The target was a cupin from Alphaproteobacteria, possibly one domain of a larger protein. Cupins are built around a small β-barrel.

Target sequence: MKQIAATERIVANYKTAPYKAYIDADGREIPGQSFVQFDDTFPEGAGFTLYRMAPGSSSQPHEHTCHEQFFVIEGEVTDNDGYVYKAGDFVLLKTGTQHFSTTEKGATLVVFVRELERNL

Starting nanobody sequence: QVQLQESGGGLVQAGGSLRLSCAASGSLSSIYVMGWYRQAPGKQRELVAAILSSGRAPYANSVKGRFTISRDNAANTVYLQMNSLKPEDTAVYYCNVLDRPGSDRADAYWGQGTQVTVSS

The two are predicted to dock like this:
Amino acid sequence: MKQIAATERIVANYKTAPYKAYIDADGREIPGQSFVQFDDTFPEGAGFTLYRMAPGSSSQPHEHTCHEQFFVIEGEVTDNDGYVYKAGDFVLLKTGTQHFSTTEKGATLVVFVRELERNL
Amino acid sequence: QVQLQESGGGLVQAGGSLRLSCAASGSLSSIYVMGWYRQAPGKQRELVAAILSSGRAPYANSVKGRFTISRDNAANTVYLQMNSLKPEDTAVYYCNVLDRPGSDRADAYWGQGTQVTVSS
Repeated sequence: MKQIAATERIVANYKTAPYKAYIDADGREIPGQSFVQFDDTFPEGAGFTLYRMAPGSSSQPHEHTCHEQFFVIEGEVTDNDGYVYKAGDFVLLKTGTQHFSTTEKGATLVVFVRELERNL
Repeated sequence: QVQLQESGGGLVQAGGSLRLSCAASGSLSSIYVMGWYRQAPGKQRELVAAILSSGRAPYANSVKGRFTISRDNAANTVYLQMNSLKPEDTAVYYCNVLDRPGSDRADAYWGQGTQVTVSS
């Protein structure tokens, strides 16, 4: 059994991770949205990511082109229909769902999507 | 109970402007999000624009640059300034309010709708 090489292990804590600004498919920076993606075998913004929403921010209205799964690590997220996701919630949004999400106090999530969403 | 009073709809020529207003009243705790949706005949209701208490305002891509949402928090009133109107903007426009009585709940309210008709 060989040892894990230094370049084969990438680790960050969600509190201190190197979040970068989220740039959507239209080349627009989404205010208050940032993420960390280690796995570059997925398109930028896809795969398994840490995602941070600043207080008072919202996502762009969008449609999911695949299933989205996410886990709320910290804070809360409110969908435009009034549903509130709380810390500890593990969530599936099926392909074709459309929404935008908001946060009053900020939130940190783990998100998995196979491909990018479509802006509406 | 909560009441949403919409106004400002009507008939306008393509390229024209309209301003929609919606005043919220009644048993409201903390209005978090105010916004506008629209529904054309034979289509699903779609988001037009929303505005959070933080001032963040997500727009549908189809209206960006043409429509401006604003709110008067003292009057619990949301406005939609619609410029450069197109026939495809013809729809019933619905006011929507998310009231947030607590950190784990948001209650959604809807207006009765106001018709906007854009003639070519």

The site spanned several β-strands and their adjoining loops. The nanobody's CDR2 lay across the target's Gly56 to Pro61 and Phe100, CDR1 met target Thr78, Thr102 and Glu104, and CDR3 reached a polar stretch between target Glu76 and Lys86.

All structures and effects on binding here were computed predictions, and none was measured. Numbering runs sequentially along each chain, without an antibody scheme. Each design made swaps in the template, meaning the best nanobody so far, and was compared with it.

## Design 1: Asp107→Pro

The Asp107→Pro variant was built from the starting nanobody and was predicted to be much the weaker binder. Asp107, in CDR3, had no lasting contact with the target, yet the variant could not be placed reliably. Proline restricts the backbone and lacks an amide hydrogen, so it may have distorted the loop.

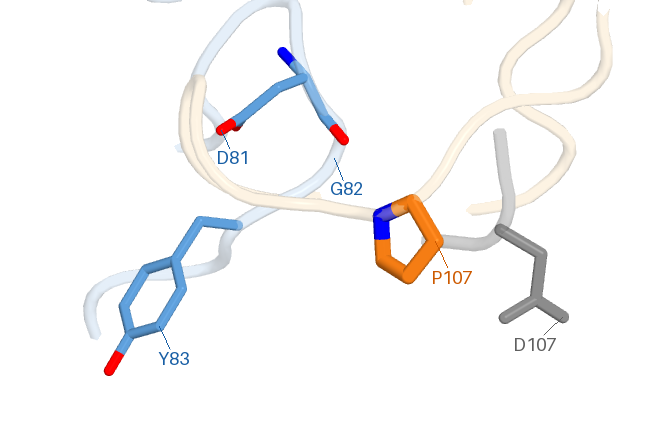
Asp107→Pro laid onto the template's pose near target Asp81, Gly82 and Tyr83, with the old side chain gray, the new one orange and target residues blue. In every panel, a dashed line is a polar contact in that particular model; the text follows the consensus of the predictions, so the two can differ.

## Design 2: Arg56→Tyr

Arg56→Tyr appeared to improve predicted binding. In CDR2, the arginine had rested on target Ser57 and hydrogen-bonded to Ser58. Tyrosine gave up those bonds and packed against target Pro31 and Ser58. Aromatic rings sit well against proline, and this contact probably outweighed the polar ones lost. The design became the template.

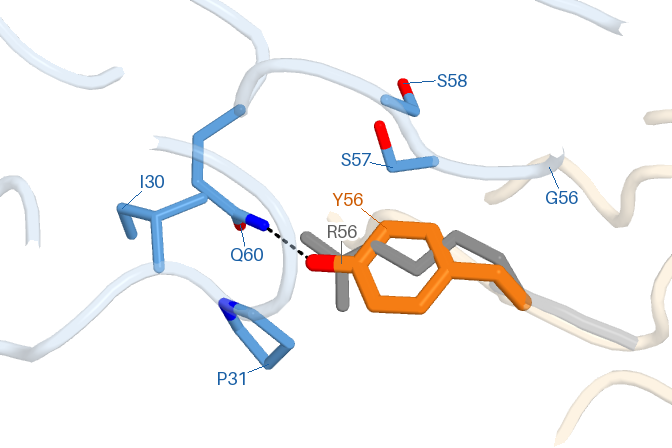
Arg56→Tyr beside target Pro31, Ser57 and Ser58.

## Design 3: Tyr32→His + Ser54→Met + Pro58→Tyr

With Tyr32→His + Ser54→Met + Pro58→Tyr, predicted affinity was severely compromised. In the template, Tyr32 of CDR1 had lain against target Thr78, Thr102 and Glu104. In CDR2, Ser54 had bonded to the backbone of target Gly56, and Pro58 had packed on Pro61 and Phe100. The variant had no dependable pose, and no single swap could be blamed.

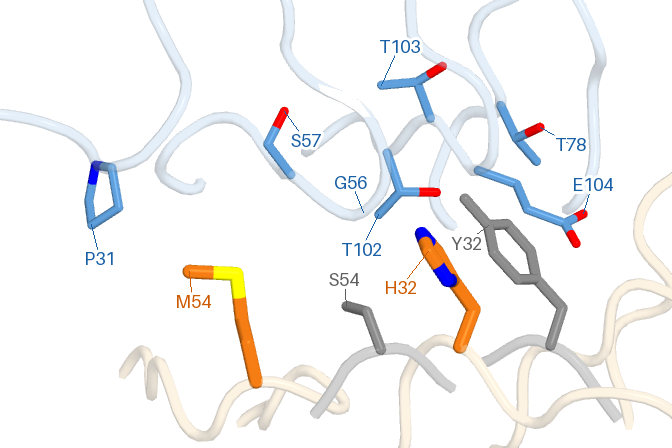
Tyr32→His and Ser54→Met near target Gly56, Thr78, Thr102 and Glu104.

## Design 4: Tyr56→Leu

Following Tyr56→Leu, the nanobody was predicted to bind more weakly. Leucine packed on target Ser57 and Ser58 but missed Pro31. Hydrophobicity alone was apparently insufficient without the reach and flat face of the ring.

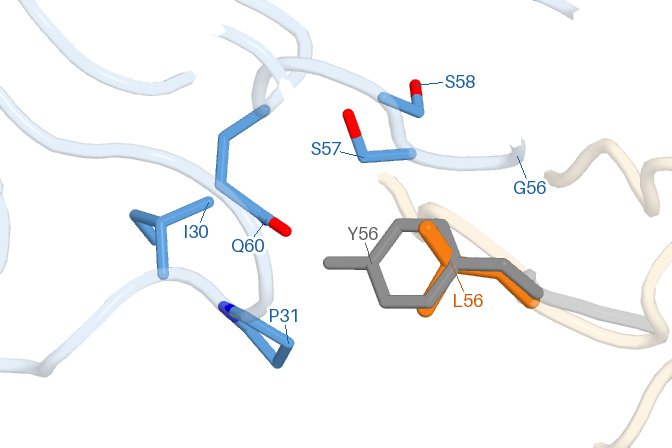
Tyr56→Leu beside target Pro31, Ser57 and Ser58.

## Design 5: Val33→Leu + Pro58→Val + Pro101→Ser

Built from the template, the Val33→Leu + Pro58→Val + Pro101→Ser variant was the stronger binder in the model. Val33 in CDR1 had made no persistent contact, whereas the longer leucine reached target Asn80 and Phe100. Val58 kept proline's packing on target Pro61 and Phe100, and CDR3 position 101 remained out of contact.

Elsewhere, Tyr56 gained a hydrogen bond to the backbone of target Pro31, Leu52 shifted from target Ser58 to Gly56 and Ser57, and Arg100 lost its bond to target Thr78. Leucine's added packing was a plausible source of the gain, though no design isolated it. All three swaps were carried forward.

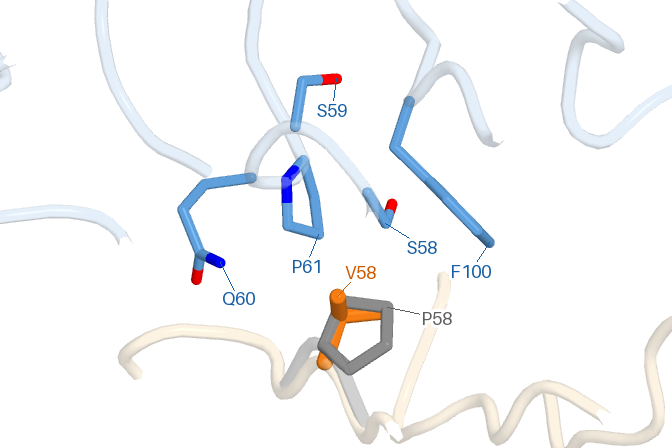
Pro58→Val beside target Gln60, Pro61 and Phe100.

## Design 6: Leu98→Tyr

Leu98→Tyr appeared to impair modelled binding. The CDR3 leucine had packed on target Asn80 and Gly82. Tyrosine kept those contacts, added Asp81 and bonded to the Asn80 backbone. However, Leu33 lost target Asn80, and framework Asn61 lost a bond to target Asp26. The larger ring may have displaced its neighbours.

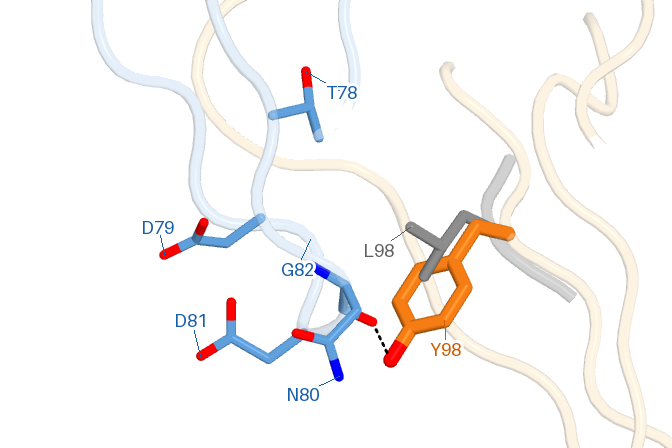
Leu98→Tyr beside target Asn80, Asp81 and Gly82.

## Design 7: Tyr32→His

For Tyr32→His alone, computed affinity was improved. Histidine kept the packing on target Thr78 and Glu104 and the hydrogen bond to Thr102. It gave up packing on Thr102 and a bond to the Thr103 backbone, but bonded to Glu104. A compact ring able to donate hydrogen bonds presumably suited this polar, acidic patch.

This design became the template. It also cast suspicion on the other swaps in design 3, although the background had since changed.

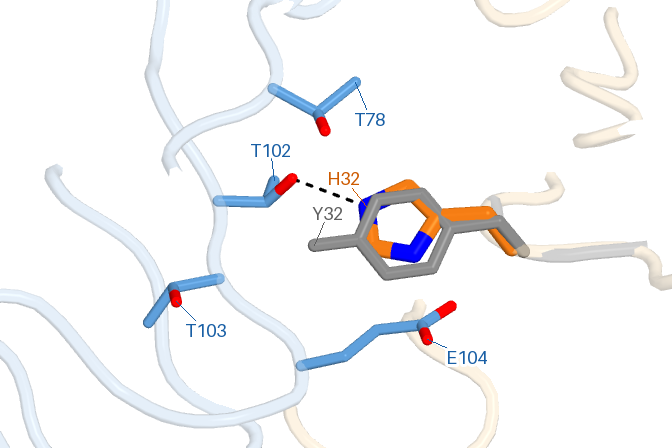
Tyr32→His among target Thr78, Thr102, Thr103 and Glu104.

## Design 8: His32→Thr + Tyr56→Thr + Ala106→Tyr

Following His32→Thr + Tyr56→Thr + Ala106→Tyr, binding was expected to be far weaker. Thr32 held target Glu104 but lost Thr78 and Thr102. Thr56 bonded to the backbone of target Gly56 and touched Ser57, leaving Pro31 and Ser58. In CDR3, Tyr106 kept alanine's contacts with target Gly82 and added Thr78 and Val84. That extra packing seemingly could not offset the rings removed elsewhere.

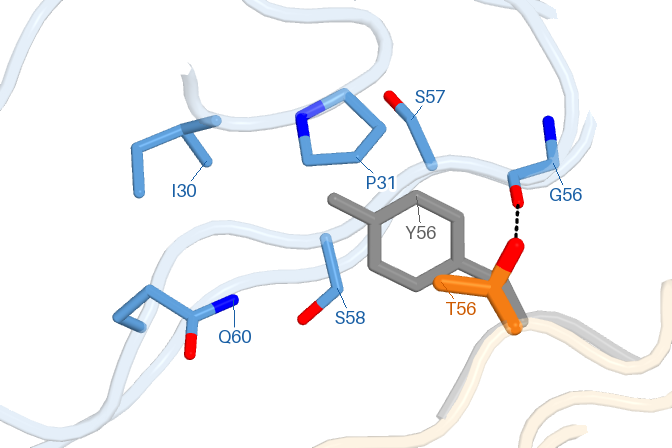
Tyr56→Thr near target Pro31, Gly56, Ser57 and Ser58.

## Design 9: Leu52→Met + Tyr56→Glu + Arg105→Gly

The Leu52→Met + Tyr56→Glu + Arg105→Gly variant was predicted to be a much weaker binder than its template. Met52 preserved leucine's CDR2 contacts and added target Glu104, but Glu56 retained only target Ser57. In CDR3, Arg105 had bonded to the backbone of target Asp81 and packed on Gly82, while glycine merely grazed the surface. Either loss could have contributed.

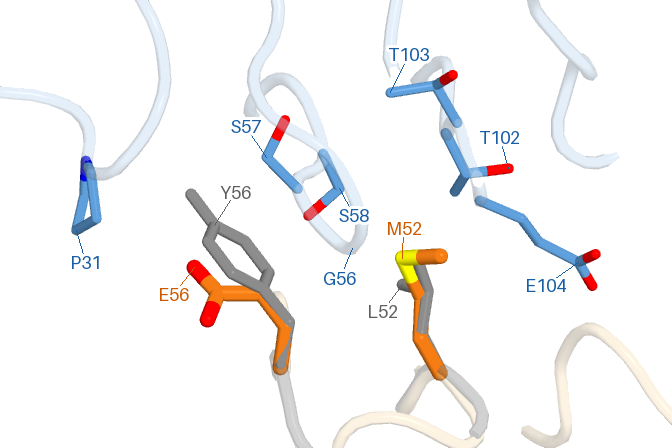
Leu52→Met and Tyr56→Glu near target Pro31, Ser57, Thr102 and Glu104.

## Design 10: Tyr56→Ser + Arg100→Lys + Ala108→Thr

Tyr56→Ser + Arg100→Lys + Ala108→Thr appeared to impair predicted binding severely. In CDR3, Lys100 maintained the salt bridge to target Glu76 and traded packing on Val84 for a bond to Thr78. Thr108 gained a bond to the backbone of target Asp81. Ser56, however, hardly reached the target, making the missing tyrosine the likeliest cause, though an unproven one.

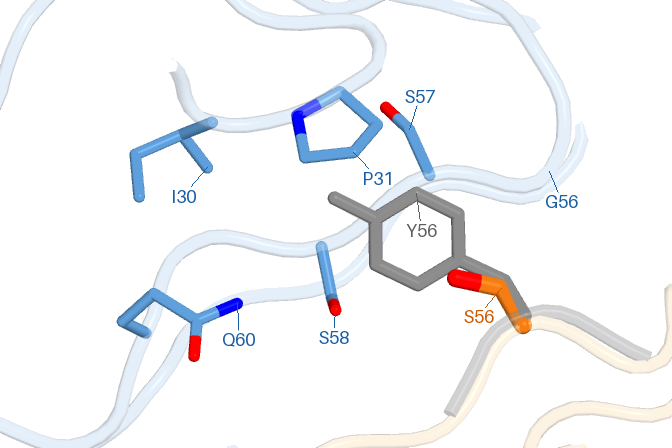
Tyr56→Ser near target Pro31, Gly56, Ser57 and Ser58.

## Design 11: Leu33→Thr + Ala50→Thr + Ser54→His

Modelled affinity for Leu33→Thr + Ala50→Thr + Ser54→His was greatly compromised. Leu33 had spanned target Asn80, Phe100 and Thr102, whereas threonine only brushed Thr102. Thr50 in CDR2 still packed on target Phe100, as alanine had, but His54 lost serine's hold on target Gly56. Framework Tyr37 also lost its bond to target Asn80, and Val58 left target Phe100, suggesting a general loosening of the central packing.

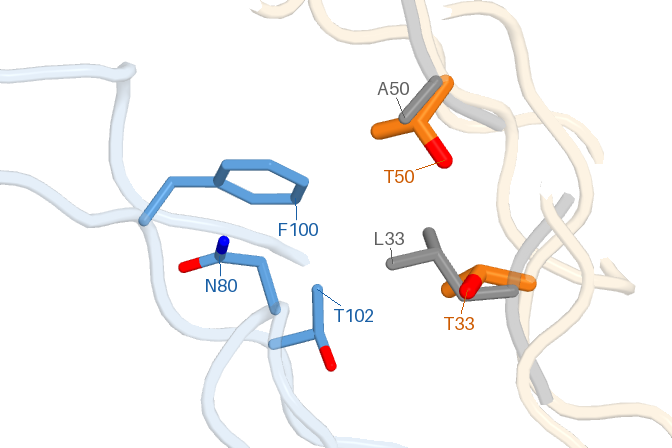
Leu33→Thr and Ala50→Thr near target Asn80, Phe100 and Thr102.

## Design 12: Leu33→Trp + Leu52→Gln + Ser103→Glu

Following Leu33→Trp + Leu52→Gln + Ser103→Glu, the nanobody was predicted to bind far more weakly. No reliable pose emerged, so the new contacts were unknown. Tryptophan may have overfilled the space beside target Phe100, or glutamine may have poorly replaced leucine against target Gly56, Ser57 and Thr102. The effect of changing Ser103, whose CDR3 backbone had bonded to target Lys86, could not be separated from these.

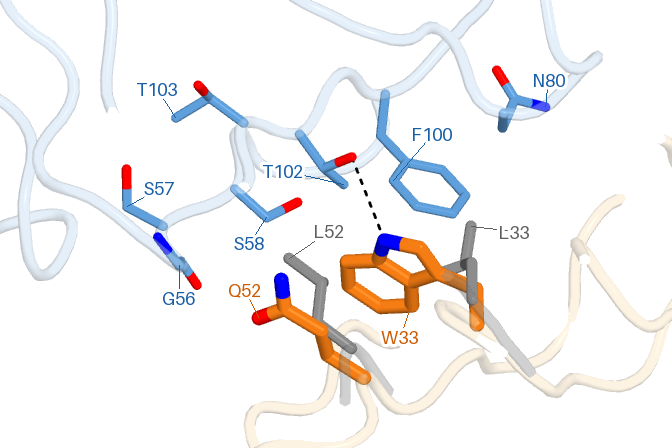
Leu33→Trp and Leu52→Gln near target Gly56, Asn80, Phe100 and Thr102.

## Design 13: Val58→Leu

The Val58→Leu variant, made from the same template, was the weaker binder by prediction. Both side chains packed on target Pro61 and Phe100. With leucine, however, Leu33 lost target Asn80 and Arg105 lost target Asp81 and Gly82. The longer side chain may have tilted the nanobody enough to disturb distant contacts.

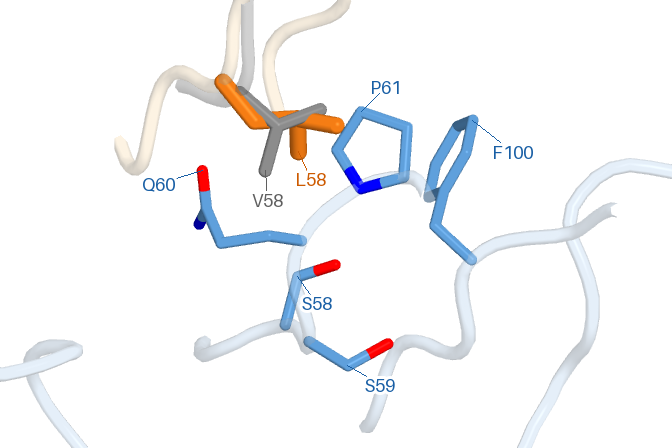
Val58→Leu beside target Gln60, Pro61 and Phe100.

## Design 14: Leu98→Asn + Asp104→His + Arg105→Asn

Leu98→Asn + Asp104→His + Arg105→Asn appeared to weaken computed binding greatly. Asn98 bonded to the backbone of target Asn80 but lacked leucine's packing. His104 forfeited aspartate's salt bridge to target Lys86, and Asn105 moved from target Asp81 and Gly82 to Tyr83 and Val84. New hydrogen bonds apparently did not replace the packing and charge pairing that CDR3 had supplied.

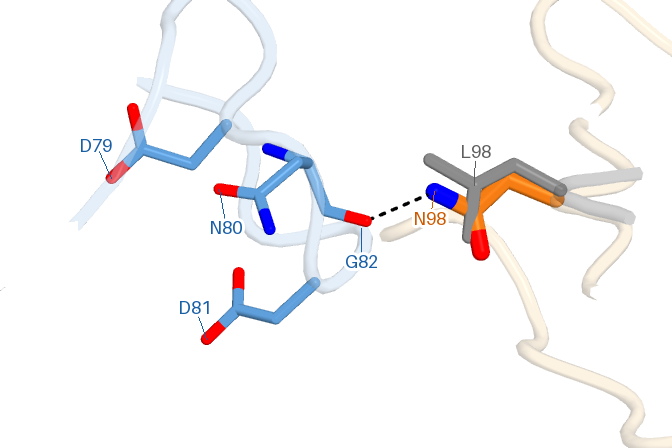
Leu98→Asn beside target Asn80, Asp81 and Gly82.

## Design 15: Ser54→Ala

For Ser54→Ala, expected affinity was compromised. Removing the hydroxyl abolished the hydrogen bond to the backbone of target Gly56 and left only a faint contact there. Leu33 also lost target Asn80. A glycine leaves its backbone accessible, and a small polar side chain seemed well suited to meeting it.

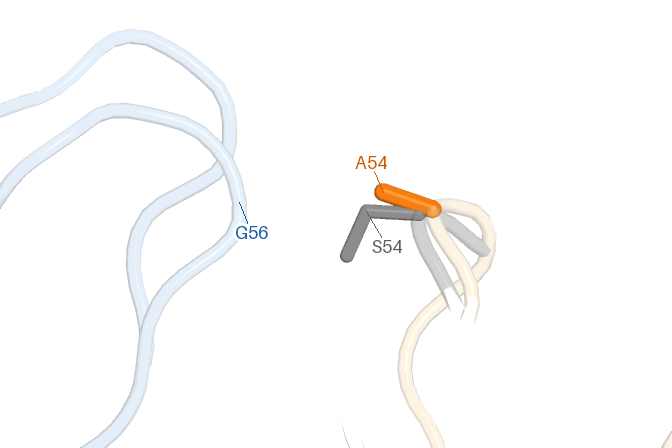
Ser54→Ala beside target Gly56.

## Design 16: Ser103→Arg

Following Ser103→Arg, the nanobody was predicted to bind about as strongly as before. The backbone hydrogen bond to target Lys86 disappeared, and arginine found no regular partner. That bond therefore seemed dispensable. With nothing gained, the template kept its serine.

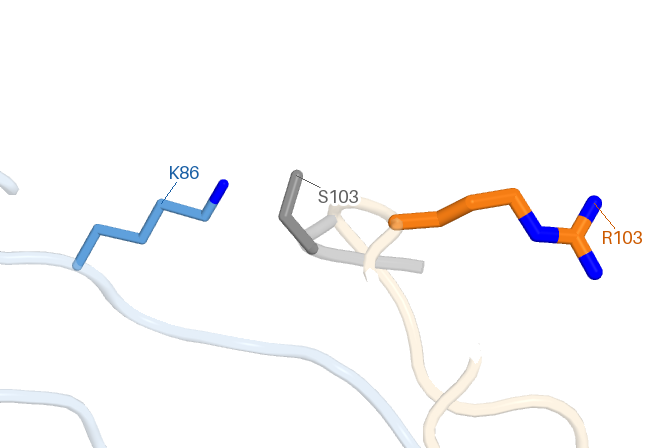
Ser103→Arg near target Lys86.

## Design 17: Tyr56→Asp

The Tyr56→Asp variant was modelled as a weaker binder than its template. Aspartate packed on target Ser57 and hydrogen-bonded to Ser58, much as the original arginine had, but did not reach Pro31. Side chains of either charge had now fallen short of tyrosine, suggesting that ring packing mattered more here than charge.

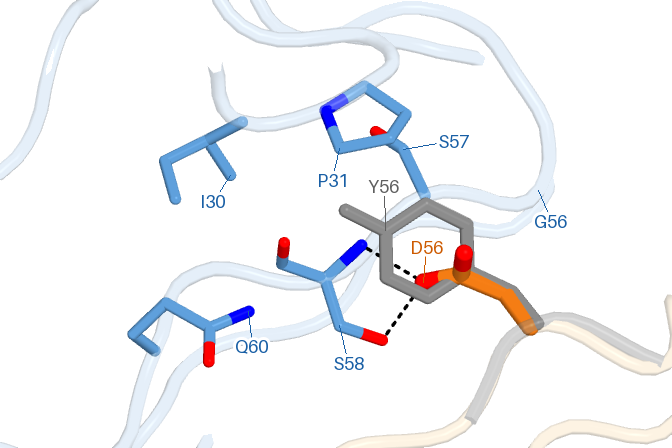
Tyr56→Asp near target Pro31, Ser57 and Ser58.

## Design 18: Tyr56→Arg + Leu98→Val + Arg105→Phe

Tyr56→Arg + Leu98→Val + Arg105→Phe appeared to impair predicted binding markedly. Arg56 resumed its bonds to target Ser58 without engaging Pro31, while Leu52 and Ser54 lost packing on target Gly56. The shorter Val98 scarcely met target Asn80 and Gly82, and Phe105 only skimmed target Val84. Contacts thinned in both CDR2 and CDR3, so the cost was probably shared.

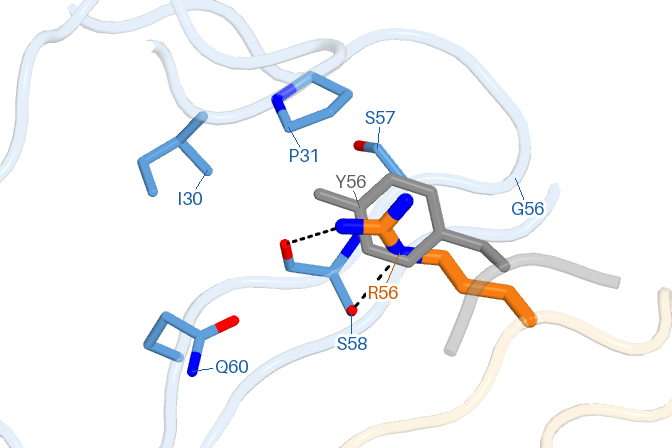
Tyr56→Arg near target Pro31, Ser57 and Ser58.

## Design 19: Val58→Thr + Ser103→Gly + Asp104→Glu

With Val58→Thr + Ser103→Gly + Asp104→Glu, computed affinity was compromised. Thr58 kept target Phe100 and bonded to Gln60 but left Pro61. Gly103 made no sustained contact, and Glu104, despite its unchanged charge, lost the salt bridge to target Lys86. Arg105 gained a salt bridge to target Asp81, while Leu33 lost target Asn80. The losses seemed to outweigh the gains, but could not be ranked.

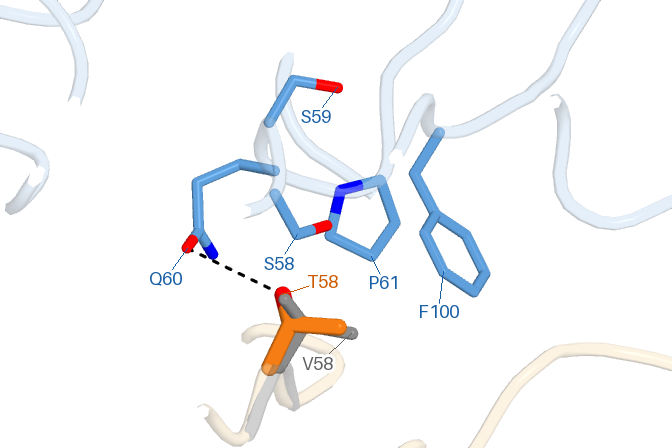
Val58→Thr beside target Gln60, Pro61 and Phe100.

## The final design

Design 7 was the best overall and was predicted to bind far more strongly than the starting nanobody, with a confidently modelled interface. It carried Tyr32→His + Val33→Leu + Arg56→Tyr + Pro58→Val + Pro101→Ser.

Final sequence: QVQLQESGGGLVQAGGSLRLSCAASGSLSSIHLMGWYRQAPGKQRELVAAILSSGYAVYANSVKGRFTISRDNAANTVYLQMNSLKPEDTAVYYCNVLDRSGSDRADAYWGQGTQVTVSS

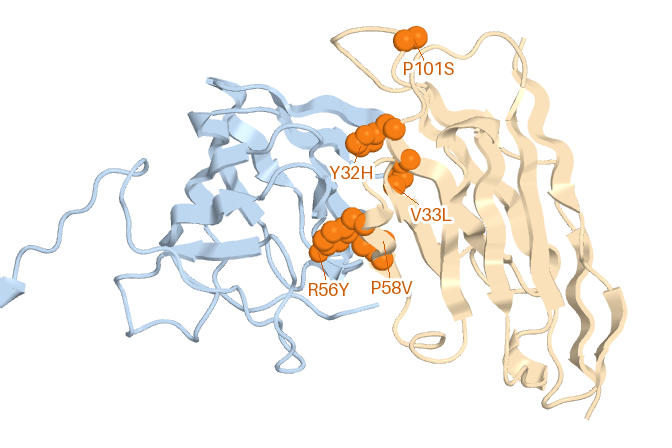
The final complex, with the target pale blue, the nanobody pale orange and the side chains that differ from the start as orange spheres.

## What the target wanted from a binder

The clearest preferences in the predictions came from single swaps. They favored tyrosine at nanobody position 56, where it reached target Pro31; histidine at 32, bonding to target Thr102 and Glu104; and serine at 54, facing the backbone of target Gly56.

Near target Phe100 and Asn80, the predictions favored nonpolar side chains of modest size: leucine at nanobody positions 33 and 98, and valine at 58. Enlarging 58 or 98 lowered predicted affinity, while the case for Leu33 rested on combined swaps. The best design also retained Leu52, Arg105 and the salt bridges from Arg100 to target Glu76 and from Asp104 to target Lys86, although none was tested alone. Position 103 tolerated arginine.

The predictions argued against proline at nanobody position 107, against giving up the ring at 56, and against adding bulk or hydrogen bonds at the expense of the surrounding fit.